# An antibody Fv against 4-carboxymuconolactone decarboxylase

The surface covered by this antibody Fv comprises a helix near the N-terminus of bacterial 4-carboxymuconolactone decarboxylase, the proline-rich loop that follows it, and parts of a central helix and the C-terminal end. It mixes small nonpolar side chains and exposed backbone with scattered charges.

Target sequence: MTEGEAMSDSNRRARGAAMLQKVYAGIVPVPPEGKSAFADLMLEQLFAEVWTREALSVRDRRLLTMGVIAALGETNTWGIQVRAALANGELTAEQAREALIHLAQYAGYPRASGLLPVTEEAIAAANDAKS

Starting Fv: VH: QVQLVESGPEMRKPGESLKISCKTSGYTFDAFFIAWVRQLPGKGLQWMGIINLENGNARYHPSVQGHVTMSTDSSLTTAYLQWSSLKASDTGIYYCARLEYYDPDSDDTGSWGQGTLVTVSS VL: DIQLTQSPDSLAVSLGERATINCKSSQSLLFKMYNLQALAWYQHKSGQPPKLLFFWADARLSGVSDRFSGSGSGTDFTLTIDNLQAEDVALYYCQHLLYDHTNFGQGTKLEIK

This is the structural model for those sequences.
Amino acid sequence: MTEGEAMSDSNRRARGAAMLQKVYAGIVPVPPEGKSAFADLMLEQLFAEVWTREALSVRDRRLLTMGVIAALGETNTWGIQVRAALANGELTAEQAREALIHLAQYAGYPRASGLLPVTEEAIAAANDAKS
Amino acid sequence: QVQLVESGPEMRKPGESLKISCKTSGYTFDAFFIAWVRQLPGKGLQWMGIINLENGNARYHPSVQGHVTMSTDSSLTTAYLQWSSLKASDTGIYYCARLEYYDPDSDDTGSWGQGTLVTVSS
Amino acid sequence: DIQLTQSPDSLAVSLGERATINCKSSQSLLFKMYNLQALAWYQHKSGQPPKLLFFWADARLSGVSDRFSGSGSGTDFTLTIDNLQAEDVALYYCQHLLYDHTNFGQGTKLEIK
Repeated sequence: MTEGEAMSDSNRRARGAAMLQKVYAGIVPVPPEGKSAFADLMLEQLFAEVWTREALSVRDRRLLTMGVIAALGETNTWGIQVRAALANGELTAEQAREALIHLAQYAGYPRASGLLPVTEEAIAAANDAKS
Repeated sequence: QVQLVESGPEMRKPGESLKISCKTSGYTFDAFFIAWVRQLPGKGLQWMGIINLENGNARYHPSVQGHVTMSTDSSLTTAYLQWSSLKASDTGIYYCARLEYYDPDSDDTGSWGQGTLVTVSS
Repeated sequence: DIQLTQSPDSLAVSLGERATINCKSSQSLLFKMYNLQALAWYQHKSGQPPKLLFFWADARLSGVSDRFSGSGSGTDFTLTIDNLQAEDVALYYCQHLLYDHTNFGQGTKLEIK
């Protein structure tokens, strides 16, 4: 047993939880430990070890992730990203719309078109909180 | 041990301003999301909104949007709830809470302040 | 906006018996990313702050008696209290964990019969 092993178990999950909250502006709750191995690995690896890396900002990583989501046409996960980007002040409403326009050129309009209502819902929700 | 300590009870008249506080301590790292939840007389719990203490960004339930303001201090350890003009209908108990689960050992999860009684009457 | 409706509004149960509280949401609470149900349960006793009992529908917090259990999926959820004790007299709330407006149910008052 090494210091790194002991610190890795508790500290890594705590770092992952903190980063998940930062990335999603508190919109996505932290999953319970031990209920989903997939969620445990996502928290302890993706959020604790990848999103925490400083070579790219949270905003840059979000934009890359949104590109993948747009290419897959995943409306629910797209809506979560737009809500988080607006809540964190990473994107304006105009910039969120522009991101979809840009990505539609590469992902194709048929796949991207389902993301438009979700984008406008997220913008409307942000405007309600602001007003 | 995460602790949320709210400011004491307040009495005010309609039209007066008020700022109540929730002092946080005992967090093991810096990500702090604090929700405000109220209970009006004869009503259940009502989620009012959430604030990120690290940057002051807040989201409000539409029923209180424009009526209350959430903020934080420069030390980023205190959440504030503020009215510029109280109404009699604001009378109730106001809780701050950490509603998002993130610590599997439980002490940090589901922490609530003791509540602040706000009474607004002529 | 997701709305939560609890039933019954109040109930009276004899000591040692089972209390059952239901929560129905206006839409599915399945959080697909985790394949978990985004619902929490709270106990609120007079003069005290609310106490979180369950997170993610059935994940019991430490310090919560094993007489309590949470279950359900989709739109229908249940809080069950076995072997009811006098200390269980309280208001009980469900709360959803999805999106920006994480509303509570209207509450259920539990009393000793």

All structures and outcomes described here are computational predictions, assessed at the binding interface, and none was measured. Binder residues carry H: or L: for the heavy or light chain, while target residues have no prefix. Numbering runs sequentially along each chain and follows no antibody scheme. Each trial was made from, and compared with, the parent sequence, meaning the best design up to that point.

## Trial 1

Predicted binding after H:F33S/H:E100W was about the same, and the parent sequence was kept. In CDR-H1, serine only grazed A25 and G26, where phenylalanine had rested against both and Q21. In CDR-H3, H:W100 exchanged a hydrogen bond to Q21 for contact with P29 and a backbone hydrogen bond with V30. Gains on the loop may have offset losses on the helix.

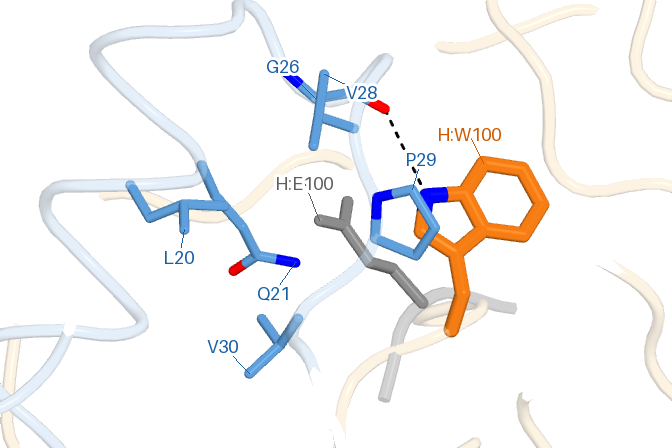
H:E100W near Q21, P29 and V30, with the old side chain gray, the new one orange and target residues blue. Throughout, dashed lines are the polar contacts of just the one model drawn; only those that persist from model to model count as bonds in the text.

## Trial 2

With H:F33E/H:Y102I, the complex was predicted to form far less readily, and the pair was dropped. H:E33 still lay against Q21 and A25, but H:I102 met A14 in place of the tyrosine's partners A17, Q21 and V30. The salt bridge from L:D100 to R83 also disappeared. That loss, or the cost of partly burying a carboxylate beside A25, may have contributed.

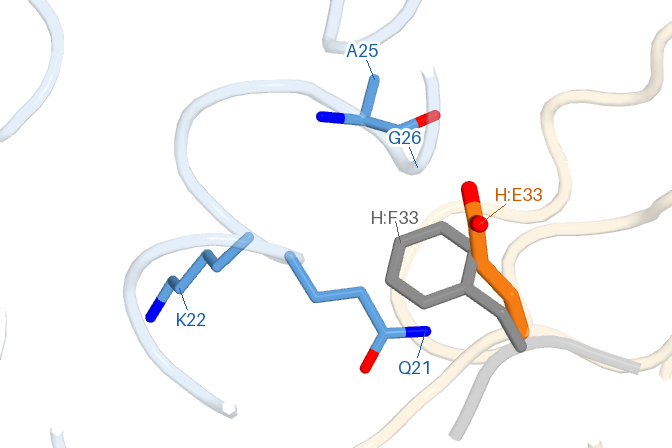
H:F33E beside Q21, K22, A25 and G26.

## Trial 3

After H:F29I/L:Y34E, the binder was expected to lose affinity, so the parent sequence stood. H:F29 had covered A14 and A18 on the helix, whereas isoleucine made no lasting contact. In CDR-L1, glutamate stayed against P31 and M42 but lacked tyrosine's hydrogen bond to the P29 backbone. A charge probably suited these nonpolar neighbours poorly, although either change could have been responsible.

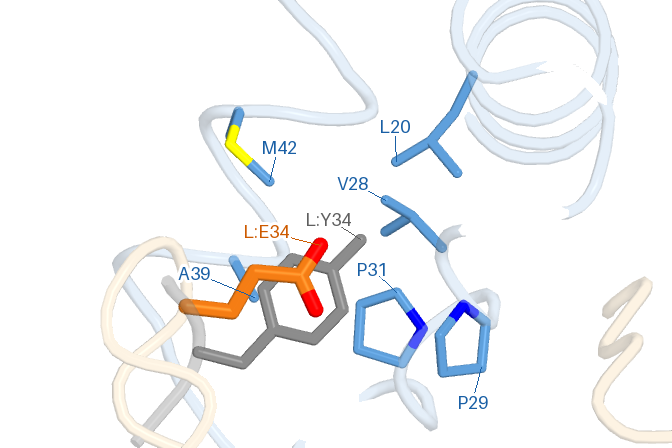
L:Y34E among P29, P31 and M42.

## Trial 4

Carrying H:Y102E/L:Y34V, the modelled complex appeared about as stable as that of the parent sequence, which was retained. H:E102 gave up tyrosine's close contacts and merely brushed the target. L:V34 lost the P29 hydrogen bond but settled against P31 and A39, while L:Y99 gained a backbone hydrogen bond with I27. Neither replaced tyrosine seemed indispensable.

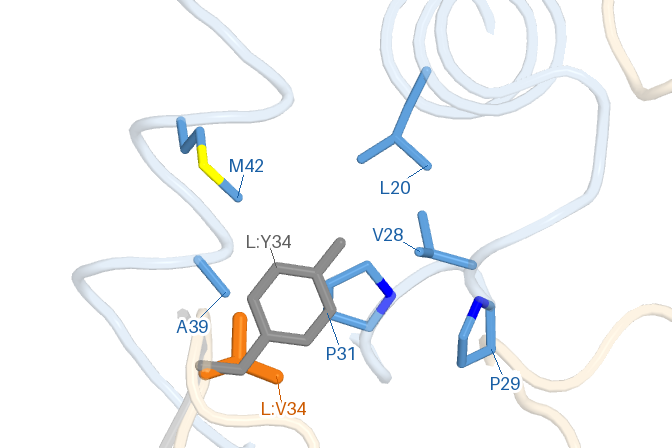
L:Y34V with P29, P31, A39 and M42.

## Trial 5

The H:Y101D/H:Y102G variant was predicted to bind more strongly and became the parent sequence. H:D101 lost the ring's contact with P32 and touched the target only lightly. H:G102 replaced side-chain packing with a backbone hydrogen bond to E33, and H:L99 reached G26. Glycine permits conformations unfavourable to other residues and may have let the CDR-H3 backbone approach the target loop, though its contribution was not isolated.

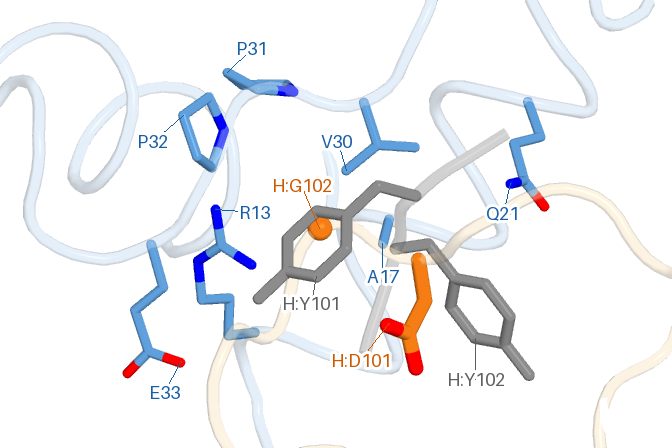
H:Y101D/H:Y102G near A17, Q21, V30, P32 and E33.

## Trial 6

The complex bearing H:E54W/L:Y99W was computed to be looser, and neither change was kept. In CDR-H2, H:E54 had formed a salt bridge with K22, which neutral tryptophan could only lean against. In CDR-L3, L:W99 touched I27 and I80 but lost the backbone hydrogen bond with I27. The larger rings apparently failed to repay the lost polar interactions.

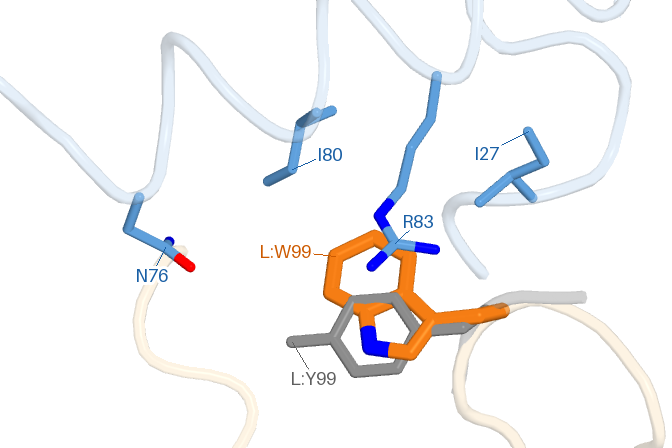
L:Y99W beside I27, I80 and R83.

## Trial 7

Predicted binding after H:R59H/L:F31H was far weaker, so the pair was discarded. Arginine in CDR-H2 had donated a hydrogen bond to the A25 backbone, while the shorter histidine made no persistent contact. L:F31 had lain against V28 and I80, but its more polar replacement only skimmed V28. Losing a polar anchor and hydrophobic packing together plausibly outweighed the contacts gained elsewhere.

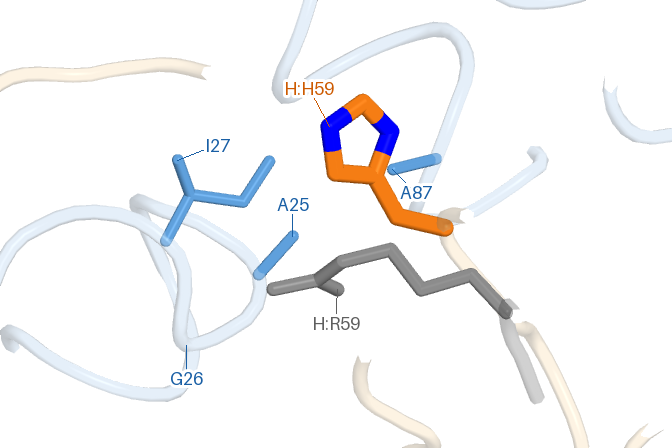
H:R59H near A25, G26, I27 and A87.

## Trial 8

With H:F29L/H:R59M, the complex was expected to form less readily, and the parent sequence remained. Leucine lost the helix contacts of H:F29, which by then involved A14 and R15. H:M59 reached I27 and A129, but its side chain could not donate the hydrogen bond to A25. Nonpolar contact there seemed insufficient to cover the combined losses.

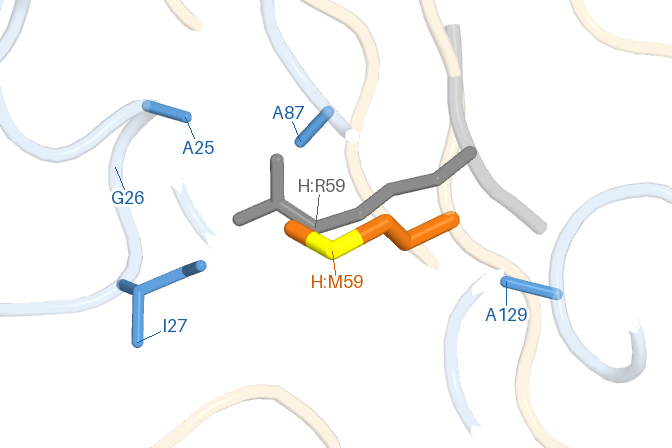
H:R59M with A25, I27 and A129.

## Trial 9

After H:D108P/L:D100E, the binder showed a predicted gain in affinity, and both changes were carried forward. Glutamate in CDR-L3 preserved aspartate's salt bridge with R83 and added packing against I27, R83, A125 and A129. Its extra methylene probably helped it fill the space between the loop and the two helices. Neither H:D108 nor its proline replacement made lasting target contact, so any contribution there was presumably indirect.

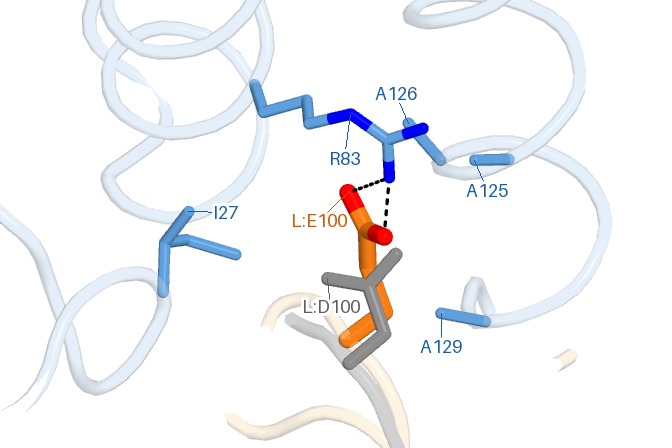
L:D100E among I27, R83, A125 and A129.

## Trial 10

Carrying L:F55I/L:E100R, the modelled complex appeared far less stable, and the variant was set aside. L:R100 put a positive charge beside R83 in place of the salt bridge and retained packing only with A125. The framework residue L:F55 and its replacement both made only glancing contact, leaving charge reversal as the likelier cause.

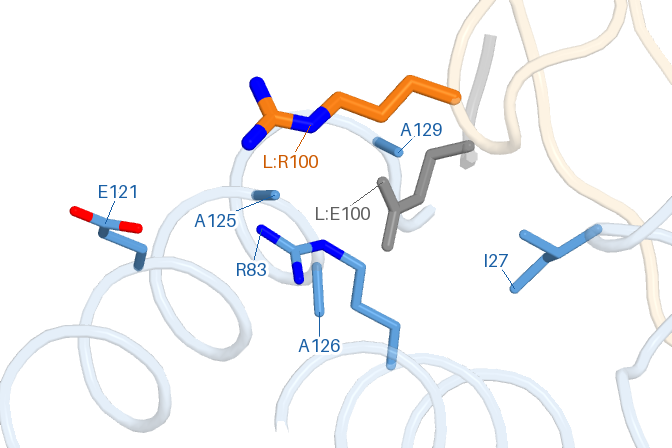
L:E100R near I27, R83 and A125.

## Trial 11

The L:Y34V/L:W56F variant was computed to bind more strongly and became the parent sequence. Valine sat against P31 and A39, where tyrosine had met V28, P31 and M42, and neighbouring L:M33 picked up M42. In CDR-L2, L:F56 covered P29 through P32 as tryptophan had, despite losing the hydrogen bond to the V30 backbone. The smaller nonpolar pair may have fitted this loop better. Because L:Y34V had brought no gain in a different setting in trial 4, the credit remained uncertain.

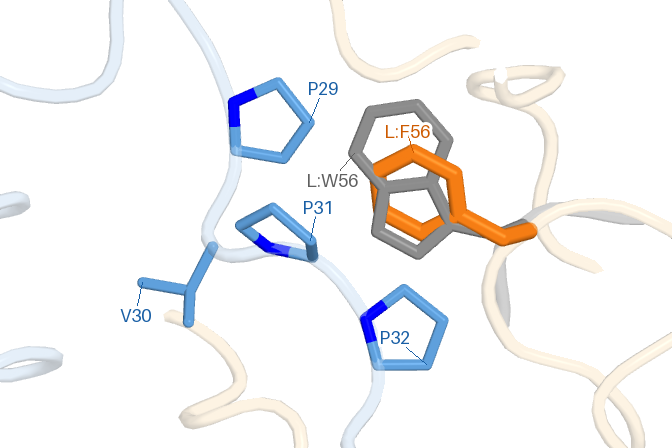
L:W56F beside P29, V30, P31 and P32.

## Trial 12

The complex bearing L:L36R/L:Y99D was predicted to be looser, and the changes were dropped. L:D99 kept the backbone hydrogen bond with I27 and added a salt bridge to R83. L:R36 touched P32 and K35 as leucine had, but the salt bridge from L:D58 to K35 vanished. Placing arginine beside that lysine may have cost more than the new ion pair returned.

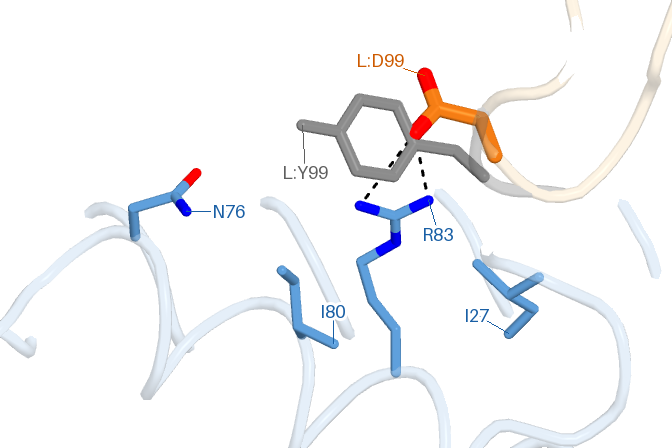
L:Y99D with I27, I80 and R83.

## Trial 13

Computed binding after H:N57R/H:E100L was about the same, leaving the parent sequence in place. H:R57 traded a hydrogen bond to the N88 backbone for contact with N88 and G89. H:L100 bonded to Q21 through its backbone just as glutamate had, which may explain why so different a side chain was tolerated.

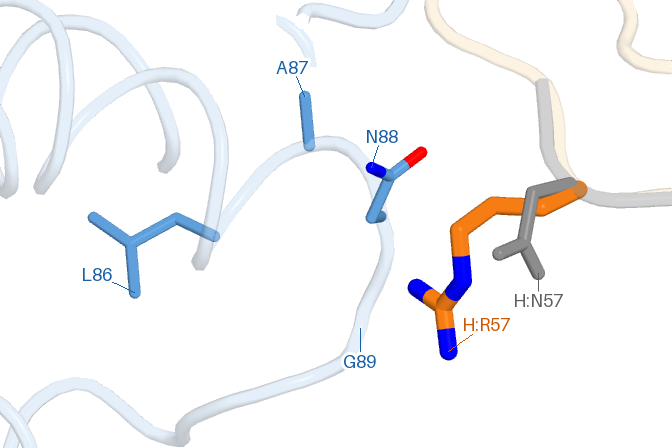
H:N57R near A87, N88 and G89.

## Trial 14

With H:F33N/L:H101V, the complex was predicted to form about as readily, and the pair was not adopted. H:N33 stayed against A25 and replaced ring contact at Q21 with a hydrogen bond to its backbone. L:V101 lost histidine's contact with A129, a loss perhaps balanced by new hydrogen bonds, including one from H:Q65 to the D128 backbone.

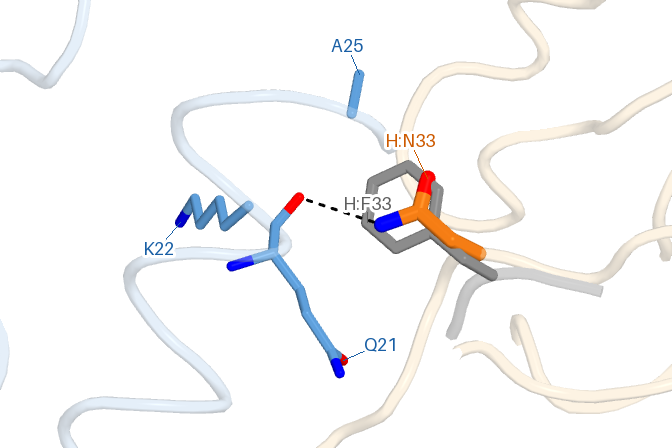
H:F33N beside Q21, K22 and A25.

## Trial 15

After H:E54Q/H:R59A, the binder showed a predicted loss in affinity, and the parent sequence was retained. Glutamine, similar in shape to glutamate but uncharged, lost the salt bridge to K22. Alanine still touched A129 but lost the hydrogen bond to A25. Removing these CDR-H2 polar interactions probably explained the decline, though their shares could not be separated.

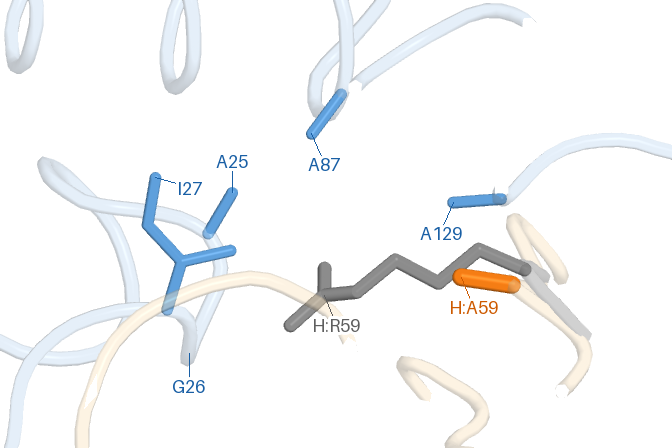
H:R59A near A25, I27 and A129.

## What the target wants from a binder

The best design emerged from trial 11 and was predicted to bind far better than the starting Fv, with a confidently modelled interface. It carried H:Y101D/H:Y102G/H:D108P and L:Y34V/L:W56F/L:D100E.

Final Fv: VH: QVQLVESGPEMRKPGESLKISCKTSGYTFDAFFIAWVRQLPGKGLQWMGIINLENGNARYHPSVQGHVTMSTDSSLTTAYLQWSSLKASDTGIYYCARLEDGDPDSDPTGSWGQGTLVTVSS VL: DIQLTQSPDSLAVSLGERATINCKSSQSLLFKMVNLQALAWYQHKSGQPPKLLFFFADARLSGVSDRFSGSGSGTDFTLTIDNLQAEDVALYYCQHLLYEHTNFGQGTKLEIK

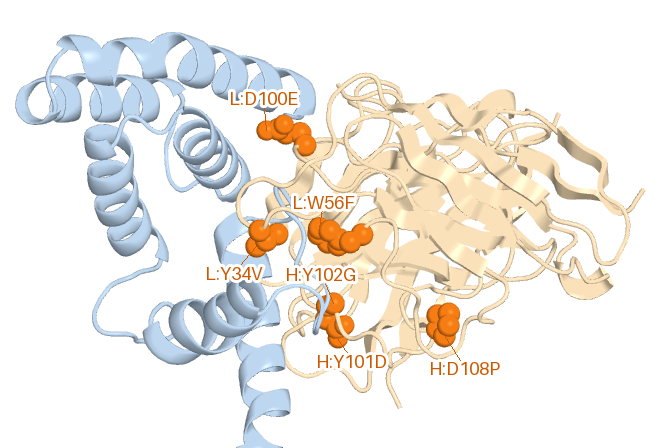
The whole final complex, with the target pale blue, the binder pale orange and side chains that differ from the start as orange spheres.

Since all changes came in pairs, preferences at single positions remained inferences. Along the loop from V28 to P32, the predictions favoured nonpolar cover from L:F31, L:V34, L:L36 and L:F56. They favoured acids opposite the target's basic residues: L:E100 at R83, H:E54 at K22 and L:D58 at K35. Exposed target backbone was best served by a long hydrogen-bond donor, H:R59, at A25, and by backbone pairing from L:Y99 to I27 and from flexible H:G102 to E33. Aromatic H:F29 was preferred against the N-terminal helix, whereas H:F33, H:N57 and H:E100 each tolerated some very different side chains.

The predictions argued against positive charges beside R83 or K35, carboxylates against the nonpolar patches at A25 or at P31 and M42, and trading the polar anchors H:E54 and H:R59 for packing alone.